# Reading a Nanobody Interface on a RelE/ParE Toxin, Mutant by Mutant

An arginine at the end of a helix is the landmark of this site: a long, positively charged side chain beside an acidic neighbor, so a binder must satisfy both charges at close range. The target is a RelE/ParE family toxin from Sphaerotilaceae, the toxin half of a type II toxin-antitoxin system. The binder is a nanobody, which meets it mainly through three loops, CDR1, CDR2 and CDR3.

Target sequence: MRARWTREARAQLKHQVHYLAERNRQAADRLYLDAHAAADLIARHPEFGRPIDPRVREWGIGREKRYLLRYVPKALVVDIVEFWHTAQERSLPA

Starting design: QVQLQESGGGLVQAGGSLRLSCAVSGSSLIFISMDWYRQAPGKQRELVASLAVVFSPIYADSVKGRFTITRDNAKNTVYLQMNSLKPEDTAVYYCHATAIPSFGSEERYRYWGQGTQVTVSS

In silico complex, binder last:
């Protein structure tokens, strides 16, 4: 099974990586790698995330789970549909 | 060419310990995760432990508190310390890695070791 990032989730990840890079480039690089490692692991083991409704699951990223990744398992792919920082609530600037 | 070589398997009595090693050679790829899987006779291969680049290790429930995955970046080697071994831990243990060629790449390369037998007698 393969991870597929939606356009919105990809933009959300880019936003968080760029925001963090202005303050700490090494941490931004680590976030990029963590997000893709998590997506890859979730695609292989979609049952690991917490269900938030019948189709959507949620997975925490980082040492203190400061970032959240939401995904929808499907037959051949796992769609990564949202990515955000927990301290920055649910909305991200475009 | 990337090669993964497991070692450290063998026969051990219940309650004993083993340390598995997986040496990674032959590439400039960025490894985004290193994992241990196992396969007992007649069963499907299952994840035992996973260690991504920077997030906390993940363990199967059946091994939590008994097994520890660690990585030595200087030796480019991942380890599985297995304590308090039980007969149900008997399996072939496989090292698995996922890599990318560079930042921004959507390509994923997956590698498996040949496996090392762990046998736990009662």
């Amino acid at each position: 099974m393969r991870a597929r990032w939606t356009r919105e989730a990809r933009a959300q990840l880019k936003h968080q990586v760029h925001y963090l890079a202005e303050r700490n480039r090494q941490a931004a690089d680590r976030l990029y790698l963590d997000a893709h490692a998590a997506a890859d692991l979730i695609a292989r083991h979609p049952e690991f995330g917490r269900p938030i409704d019948p189709r959507v699951r949620e997975w925490g990223i980082g040492r203190e789970k400061r970032y959240l990744l939401r995904y929808v398992p499907k037959a051949l792919v796992v769609d990564i549909v949202e990515f955000w920082h927990t301290a920055q609530e649910r909305s991200l600037p475009a | 060419q990337v090669q993964l070589q497991e070692s450290g398997g063998g026969l051990v009595q219940a309650g004993g310990s083993l340390r598995l090693s997986c040496a990674v050679s032959g590439s400039s790829l960025i490894f985004i995760s290193m994992d241990w899987y196992r396969q007992a006779p007649g069963k499907q291969r299952e994840l035992v432990a996973s260690l991504a680049v920077v997030f906390s290790p993940i363990y199967a429930d059946s091994v939590k508190g008994r097994f520890t995955i660690t990585r030595d970046n200087a030796k480019n080697t991942v380890y599985l310390q297995m304590n308090s071994l039980k007969p149900e831990d008997t399996a072939v243990y496989y090292c698995h890695a996922t890599a990318i060629p560079s930042f921004g790449s959507e390509e994923r390369y997956r590698y498996w070791g040949q496996g090392t037998q762990v046998t736990v007698s009662s």

Numbering simply counts along each chain shown; it is not an antibody scheme. These effects are computational: a model's judgment of the predicted interface, not a laboratory assay, decides each label, and the structures are predicted too. Whether any of these designs really binds is unknown.

The landmark arginine is target R44, and its acidic neighbor is target D40. In the starting model, binder D35 forms a salt bridge with R44, and binder Y37 hydrogen-bonds to R44 and H45. Binder R110 pairs with D40 while lying against R44. Nearby, binder I32 rests on target A37, F103 covers D29, Y32 and L33, and E106 pairs with R10. The starting design is the first current lead, and each mutant is compared with the lead of its moment.

## 1. I30M and R110K

What happens when two substitutions, I30M in CDR1 and R110K in CDR3, are made together? Binder I30 only grazes target L33, whereas R110 forms a salt bridge with D40 and lies along R44 despite their like charges.

Result: The mutant is expected to be a weaker binder, so the current lead stays. The model gives neither new side chain a reliable position. Lysine keeps the positive charge but offers fewer hydrogen-bonding groups than arginine, a possible reason, though this pair cannot show which substitution matters.

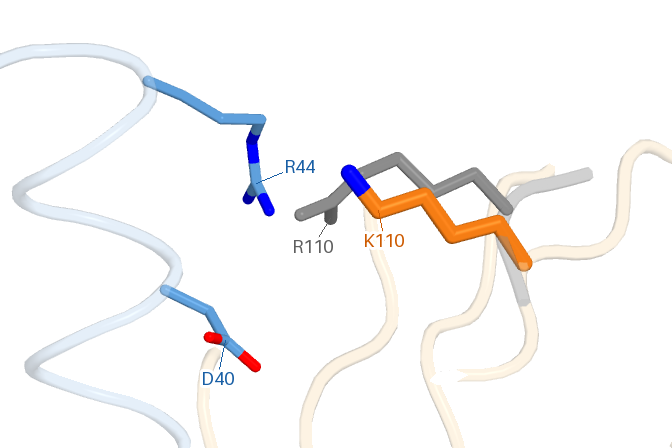
Close-up of R110K with target residues D40 and R44; the old side chain is gray, the new one orange and the target's residues blue. Here and below, any dashes link polar atoms that lie close in one sampled model; the discussion ignores those that don't recur across predictions.

## 2. R110D

How does the same CDR3 position respond to R110D alone, which swaps a positive side chain for a negative one? In the lead, R110 bridges to target D40 and packs against target R44.

Result: This substitution is predicted to diminish binding, and the lead is unchanged. The new contacts cannot be read with confidence. A likely reason is charge: an aspartate here would face the negative D40 instead of pairing with it.

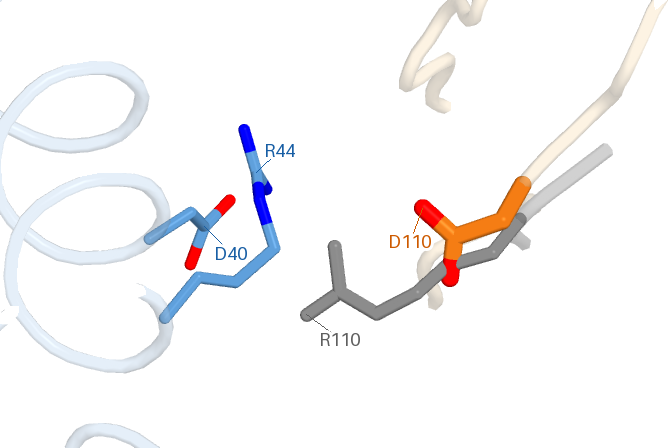
Close-up of R110D with target residues D40 and R44.

## 3. S50T and G104N

Can S50T in CDR2 and G104N in CDR3 be accommodated together? Binder S50 packs on target L41. G104 contributes through its backbone, which hydrogen-bonds to target Y32.

Result: The calculation disfavors the pair, and the current lead is kept. Neither replacement has a dependable modelled position. Both side chains are larger than those they replace, so crowding is plausible, but the two effects are not separated.

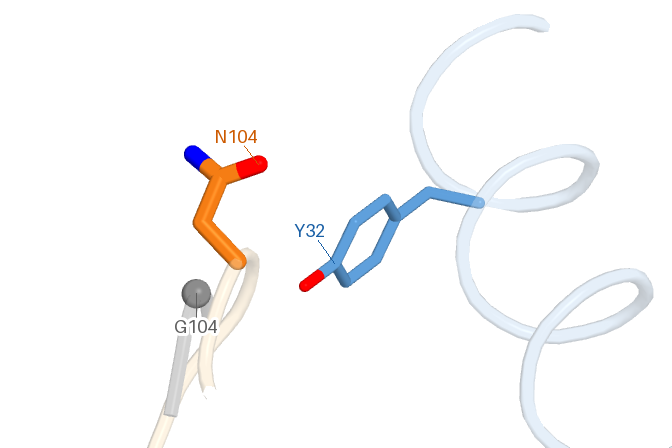
Close-up of G104N with target residue Y32.

## 4. S33Q

Does a longer polar side chain at CDR1 position 33 find a use? The substitution is S33Q, and the original serine makes only slight contact with target R44.

Result: It is expected to hurt, and the mutant is not carried forward. Glutamine's contacts are not resolved reliably. Since serine is small and glutamine is not, the added bulk may be hard to fit beside the helix.

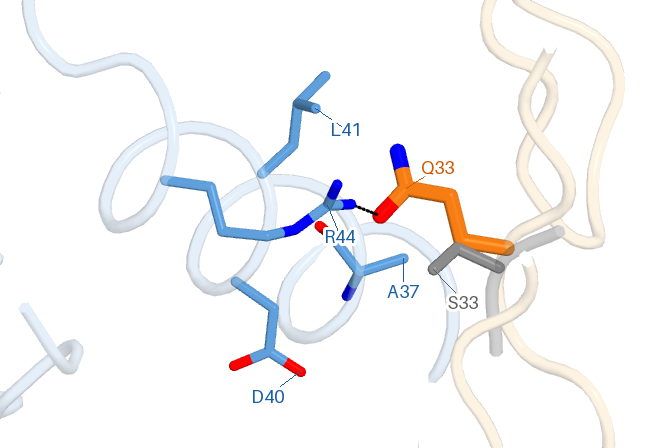
Close-up of S33Q with target residues A37, D40, L41 and R44.

## 5. R110K

What does R110K do without any change at position 30? The residue at stake is again the binder arginine that pairs with target D40 and lies against target R44.

Result: Alone, the substitution is still expected to reduce affinity, so the lead remains as it was. Lysine's new contacts are uncertain. Because the positive charge is retained, charge alone does not seem to be enough here; arginine's larger, flatter charged group may suit the site better.

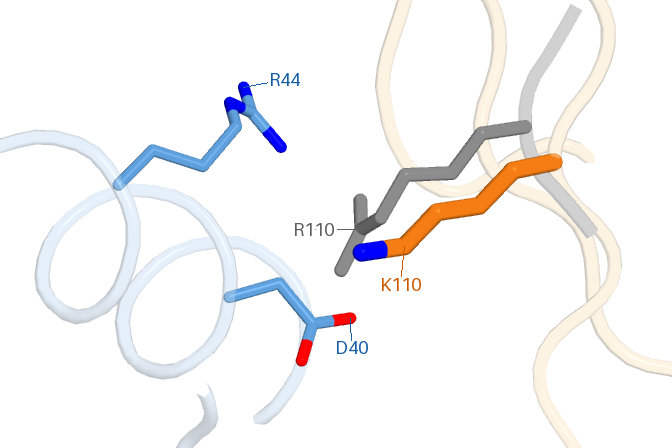
Close-up of R110K with target residues D40 and R44.

## 6. S33R and E106V

How does the interface take S33R in CDR1 combined with E106V in CDR3? Binder S33 lightly touches target R44, while E106 forms a salt bridge with target R10.

Result: The mutant is predicted to be a weaker binder, and the current lead holds. The new side chains are not placed with confidence. Valine has no charge with which to answer R10, which may contribute, but the arginine at position 33 changes too, so the blame stays shared.

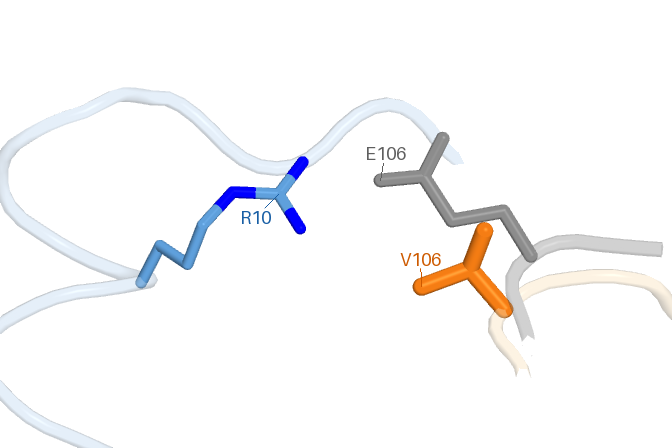
Close-up of E106V laid onto the earlier design's pose, with target residue R10.

## 7. F103L and R108K

What follows from F103L and R108K, both in CDR3? Binder F103 packs across target D29, Y32 and L33, and R108 hydrogen-bonds to target H36.

Result: Together they are predicted to boost binding, and this mutant becomes the current lead. L103 still covers D29, Y32 and L33. K108 hydrogen-bonds to the backbone of H36 and packs on H36 and D40. Elsewhere, binder H96 now packs on R44, T98 packs on D40, and the backbone of S105 hydrogen-bonds to Y32. A positive lysine near the negative D40 is a reasonable part of the explanation, but the pair does not reveal either substitution's share.

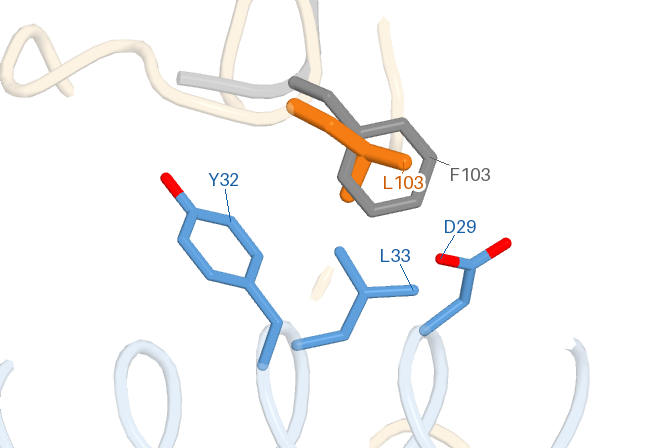
Close-up of F103L with target residues D29, Y32 and L33.

## 8. I30P and S50R

Starting from the new lead, what do I30P in CDR1 and S50R in CDR2 do? Binder I30 now packs on target L33, and S50 just brushes target L41.

Result: A much weaker binder is expected, and the current lead survives. Neither new residue has a trustworthy position. Arginine would bring positive charge near R44, a plausible source of repulsion, although the proline may matter as much.

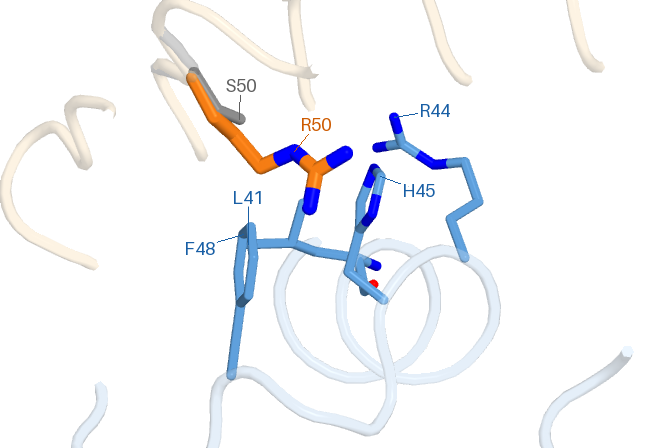
Close-up of S50R laid onto the earlier design's pose, with target residues L41, R44, H45 and F48.

## 9. I30Y and F55P

How do I30Y in CDR1 and F55P in CDR2 change the picture? In the lead, binder I30 sits on target L33, and F55 packs on target R63.

Result: The calculation disfavors this mutant, and the lead does not change. Y30 finds no lasting contact with the target, and P55 only skims G62. Other contacts also disappear: I32 with H36, H96 with R44, and T98 with D40. The smaller set of contacts fits the poorer prediction, without showing which substitution starts the loss.

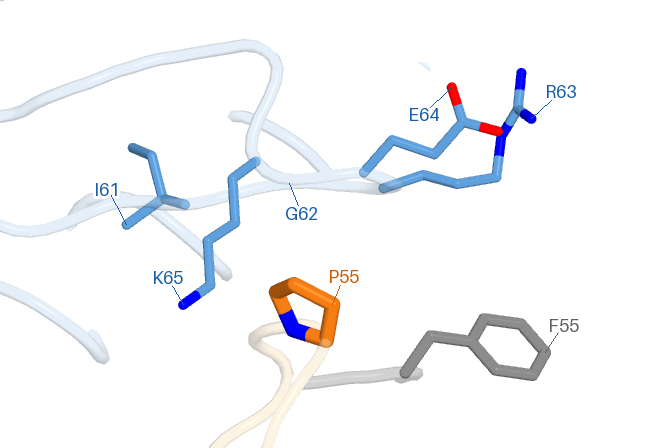
Close-up of F55P with target residues I61, G62, R63, E64 and K65.

## 10. I32D and L103D

What if acidic side chains enter at two places, through I32D in CDR1 and L103D in CDR3? Binder I32 packs on target L33, H36 and A37, while L103 covers D29, Y32 and L33.

Result: Binding is predicted to diminish sharply, and the current lead stays. The model cannot settle the contacts of either aspartate. Charged groups are poor replacements for nonpolar ones against surfaces such as L33, which probably explains at least part of the drop.

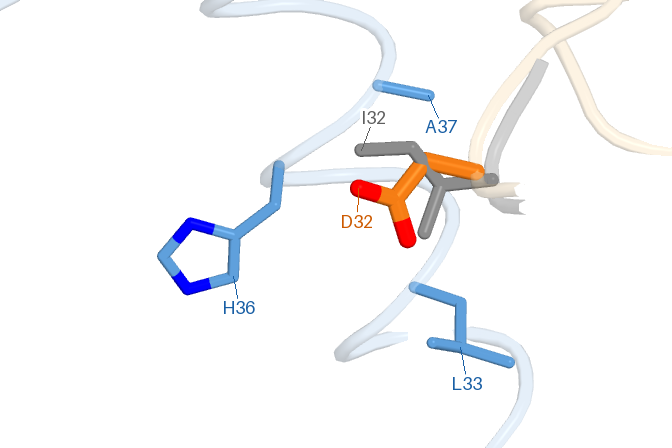
Close-up of I32D laid onto the earlier design's pose, with target residues L33, H36 and A37.

## 11. I32T and E106Q

Would milder, uncharged polar residues serve, as in I32T and E106Q? Binder I32 supplies nonpolar contact to target L33, H36 and A37; E106 supplies the salt bridge to target R10.

Result: This mutant, too, is expected to be a far weaker binder, leaving the lead in place. No new contact is reliable. Glutamine lacks the negative charge that pairs with R10, and threonine offers less nonpolar surface than isoleucine; either loss could contribute.

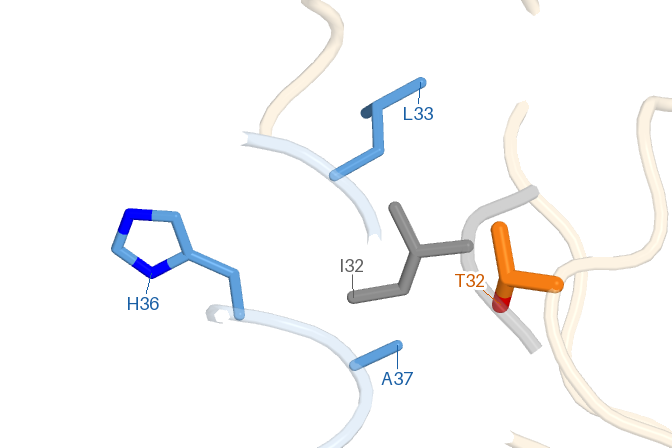
Close-up of I32T with target residues L33, H36 and A37.

## 12. S50F and L103F

What do two aromatic side chains do, with S50F in CDR2 and L103F returning CDR3 to its original residue? Binder S50 barely meets target L41, and L103 packs on D29, Y32 and L33.

Result: The pair is favored by the calculation and becomes the current lead. F50 packs on A37 and L41, while F103 keeps the contacts L103 had. Binder V53 now packs on R30, and F55 packs on I61 as its backbone hydrogen-bonds to D34; the backbone bond from S105 to Y32 is lost. F50's larger nonpolar surface plausibly helps, though the gain belongs to the pair.

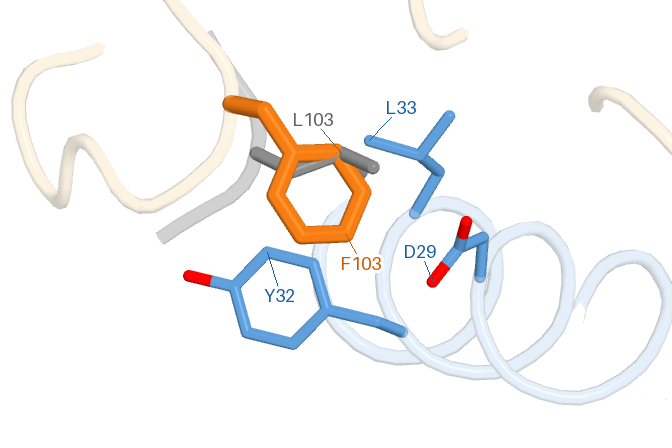
Close-up of L103F with target residues D29, Y32 and L33.

## 13. F55T

Is an aromatic ring needed at CDR2 position 55, or can F55T replace it? Binder F55 packs on target D34, I61 and G62, and its backbone hydrogen-bonds to D34.

Result: The substitution is expected to enhance affinity, and the mutant is the new current lead. T55 keeps the backbone bond to D34 and packs on G62. Its side chain also hydrogen-bonds to D34 and to the backbone of G62. Here, polar bonding appears to be worth more than the lost ring, and no second substitution clouds the comparison.

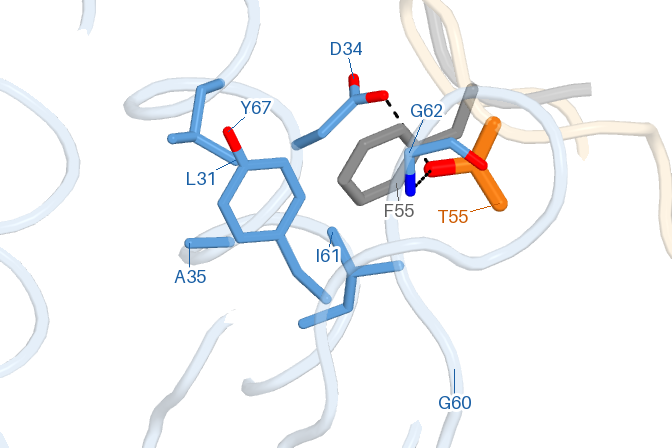
Close-up of F55T with target residues L31, D34, A35, G60, I61, G62 and Y67.

## 14. I100L

Does the shape of a nonpolar side chain matter at CDR3 position 100? I100L tests it where the binder isoleucine lightly touches target Y32 and L33.

Result: Predicted affinity is essentially unchanged, so the current lead is retained. L100 makes the same slight contacts. The two residues are alike in size and polarity, which fits the flat response.

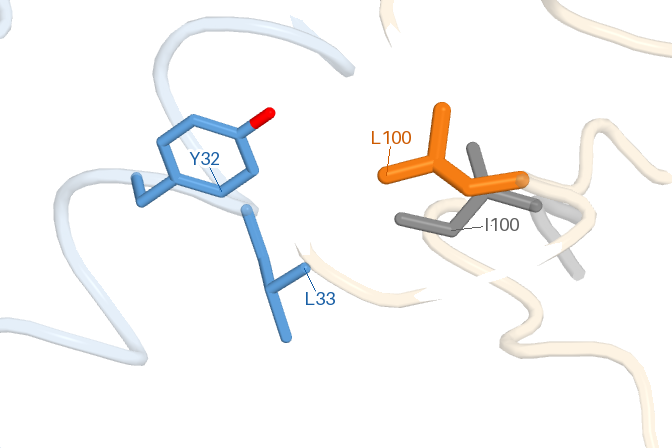
Close-up of I100L with target residues Y32 and L33.

## 15. I32M and F50M

Can methionine, flexible and nonpolar, stand in at both I32M and F50M? Binder I32 packs on target L33, H36 and A37, and F50 packs on A37 and L41.

Result: The mutant is predicted to bind far more weakly, and the lead is untouched. Its contacts cannot be read reliably. Polarity is not an obvious culprit, because methionine is also nonpolar. The loss of F50's aromatic ring may count, but the contacts do not settle the matter.

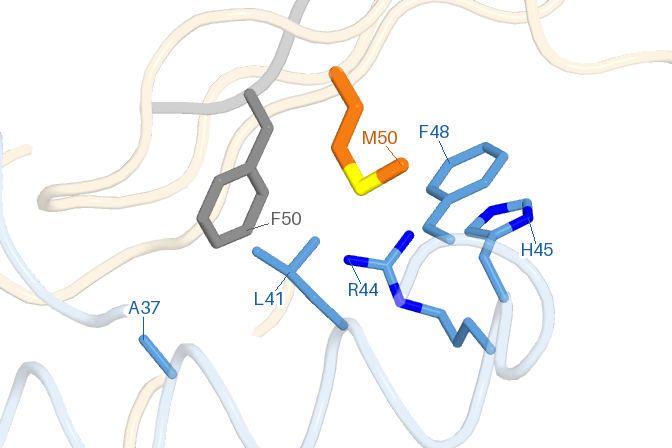
Close-up of F50M with target residues A37, L41, R44, H45 and F48.

## 16. I32R and D35L

What happens when charge is added at one CDR1 position and removed at another, through I32R and D35L? Binder I32 packs on target L33, H36 and A37, and D35 forms the salt bridge with target R44.

Result: The pair is expected to hurt badly, and the current lead remains. Neither side chain is confidently placed. Leucine cannot replace the negative charge facing R44, a likely contributor, but I32R prevents a clean assignment.

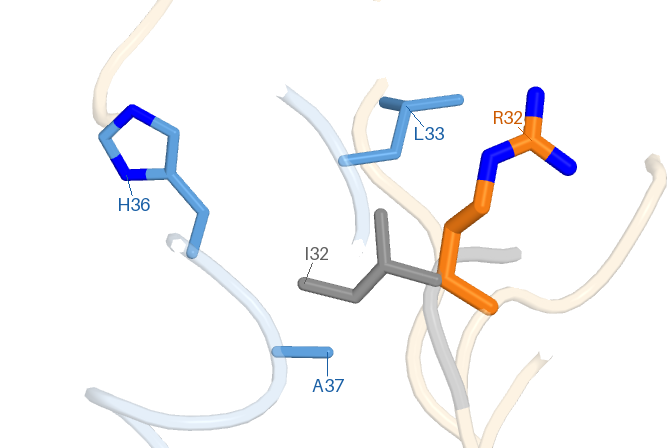
Close-up of I32R with target residues L33, H36 and A37.

## The overall best and what the site wants

The best design is the mutant from trial 13. It differs from the start by S50F, F55T and R108K, and is predicted to be a much stronger binder than the starting design, with a confidently modelled interface.

Final design: QVQLQESGGGLVQAGGSLRLSCAVSGSSLIFISMDWYRQAPGKQRELVAFLAVVTSPIYADSVKGRFTITRDNAKNTVYLQMNSLKPEDTAVYYCHATAIPSFGSEEKYRYWGQGTQVTVSS

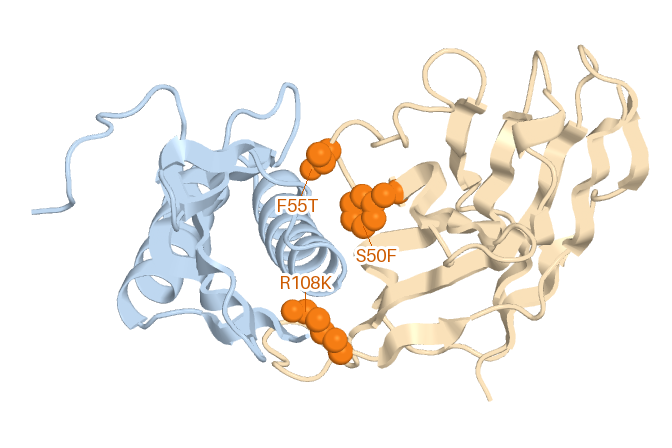
The whole final complex, with the target pale blue, the binder pale orange and the side chains that differ from the start shown as orange spheres.

Around target D40 and R44, the predictions favor arginine at binder position 110: lysine and aspartate each do worse there alone. They also favor keeping D35 opposite R44 and E106 opposite R10, though those positions change only in pairs. K108 belongs to a favorable pair and, in the final model, packs on H36 and D40.

Along target L33, H36, A37 and L41, the binder needs nonpolar surface. I32 is the safest choice tested, since every mutant that replaces it fares far worse, always with a second substitution. F50 fits beside A37 and L41, while threonine, arginine and methionine there all appear in disfavored pairs. Position 103 accepts phenylalanine or leucine within favorable pairs; aspartate appears only in a poor one.

At the edge near target D34 and G62, a small side chain that can hydrogen-bond suits position 55, where threonine improves on phenylalanine by itself. Position 100 tolerates isoleucine or leucine. The predictions advise against glutamine at position 33, and offer no support for enlarging G104, whose backbone meets Y32. Overall, they favor matched charges around R44, D40 and R10, nonpolar cover along the helix, and compact polar contact at its edge.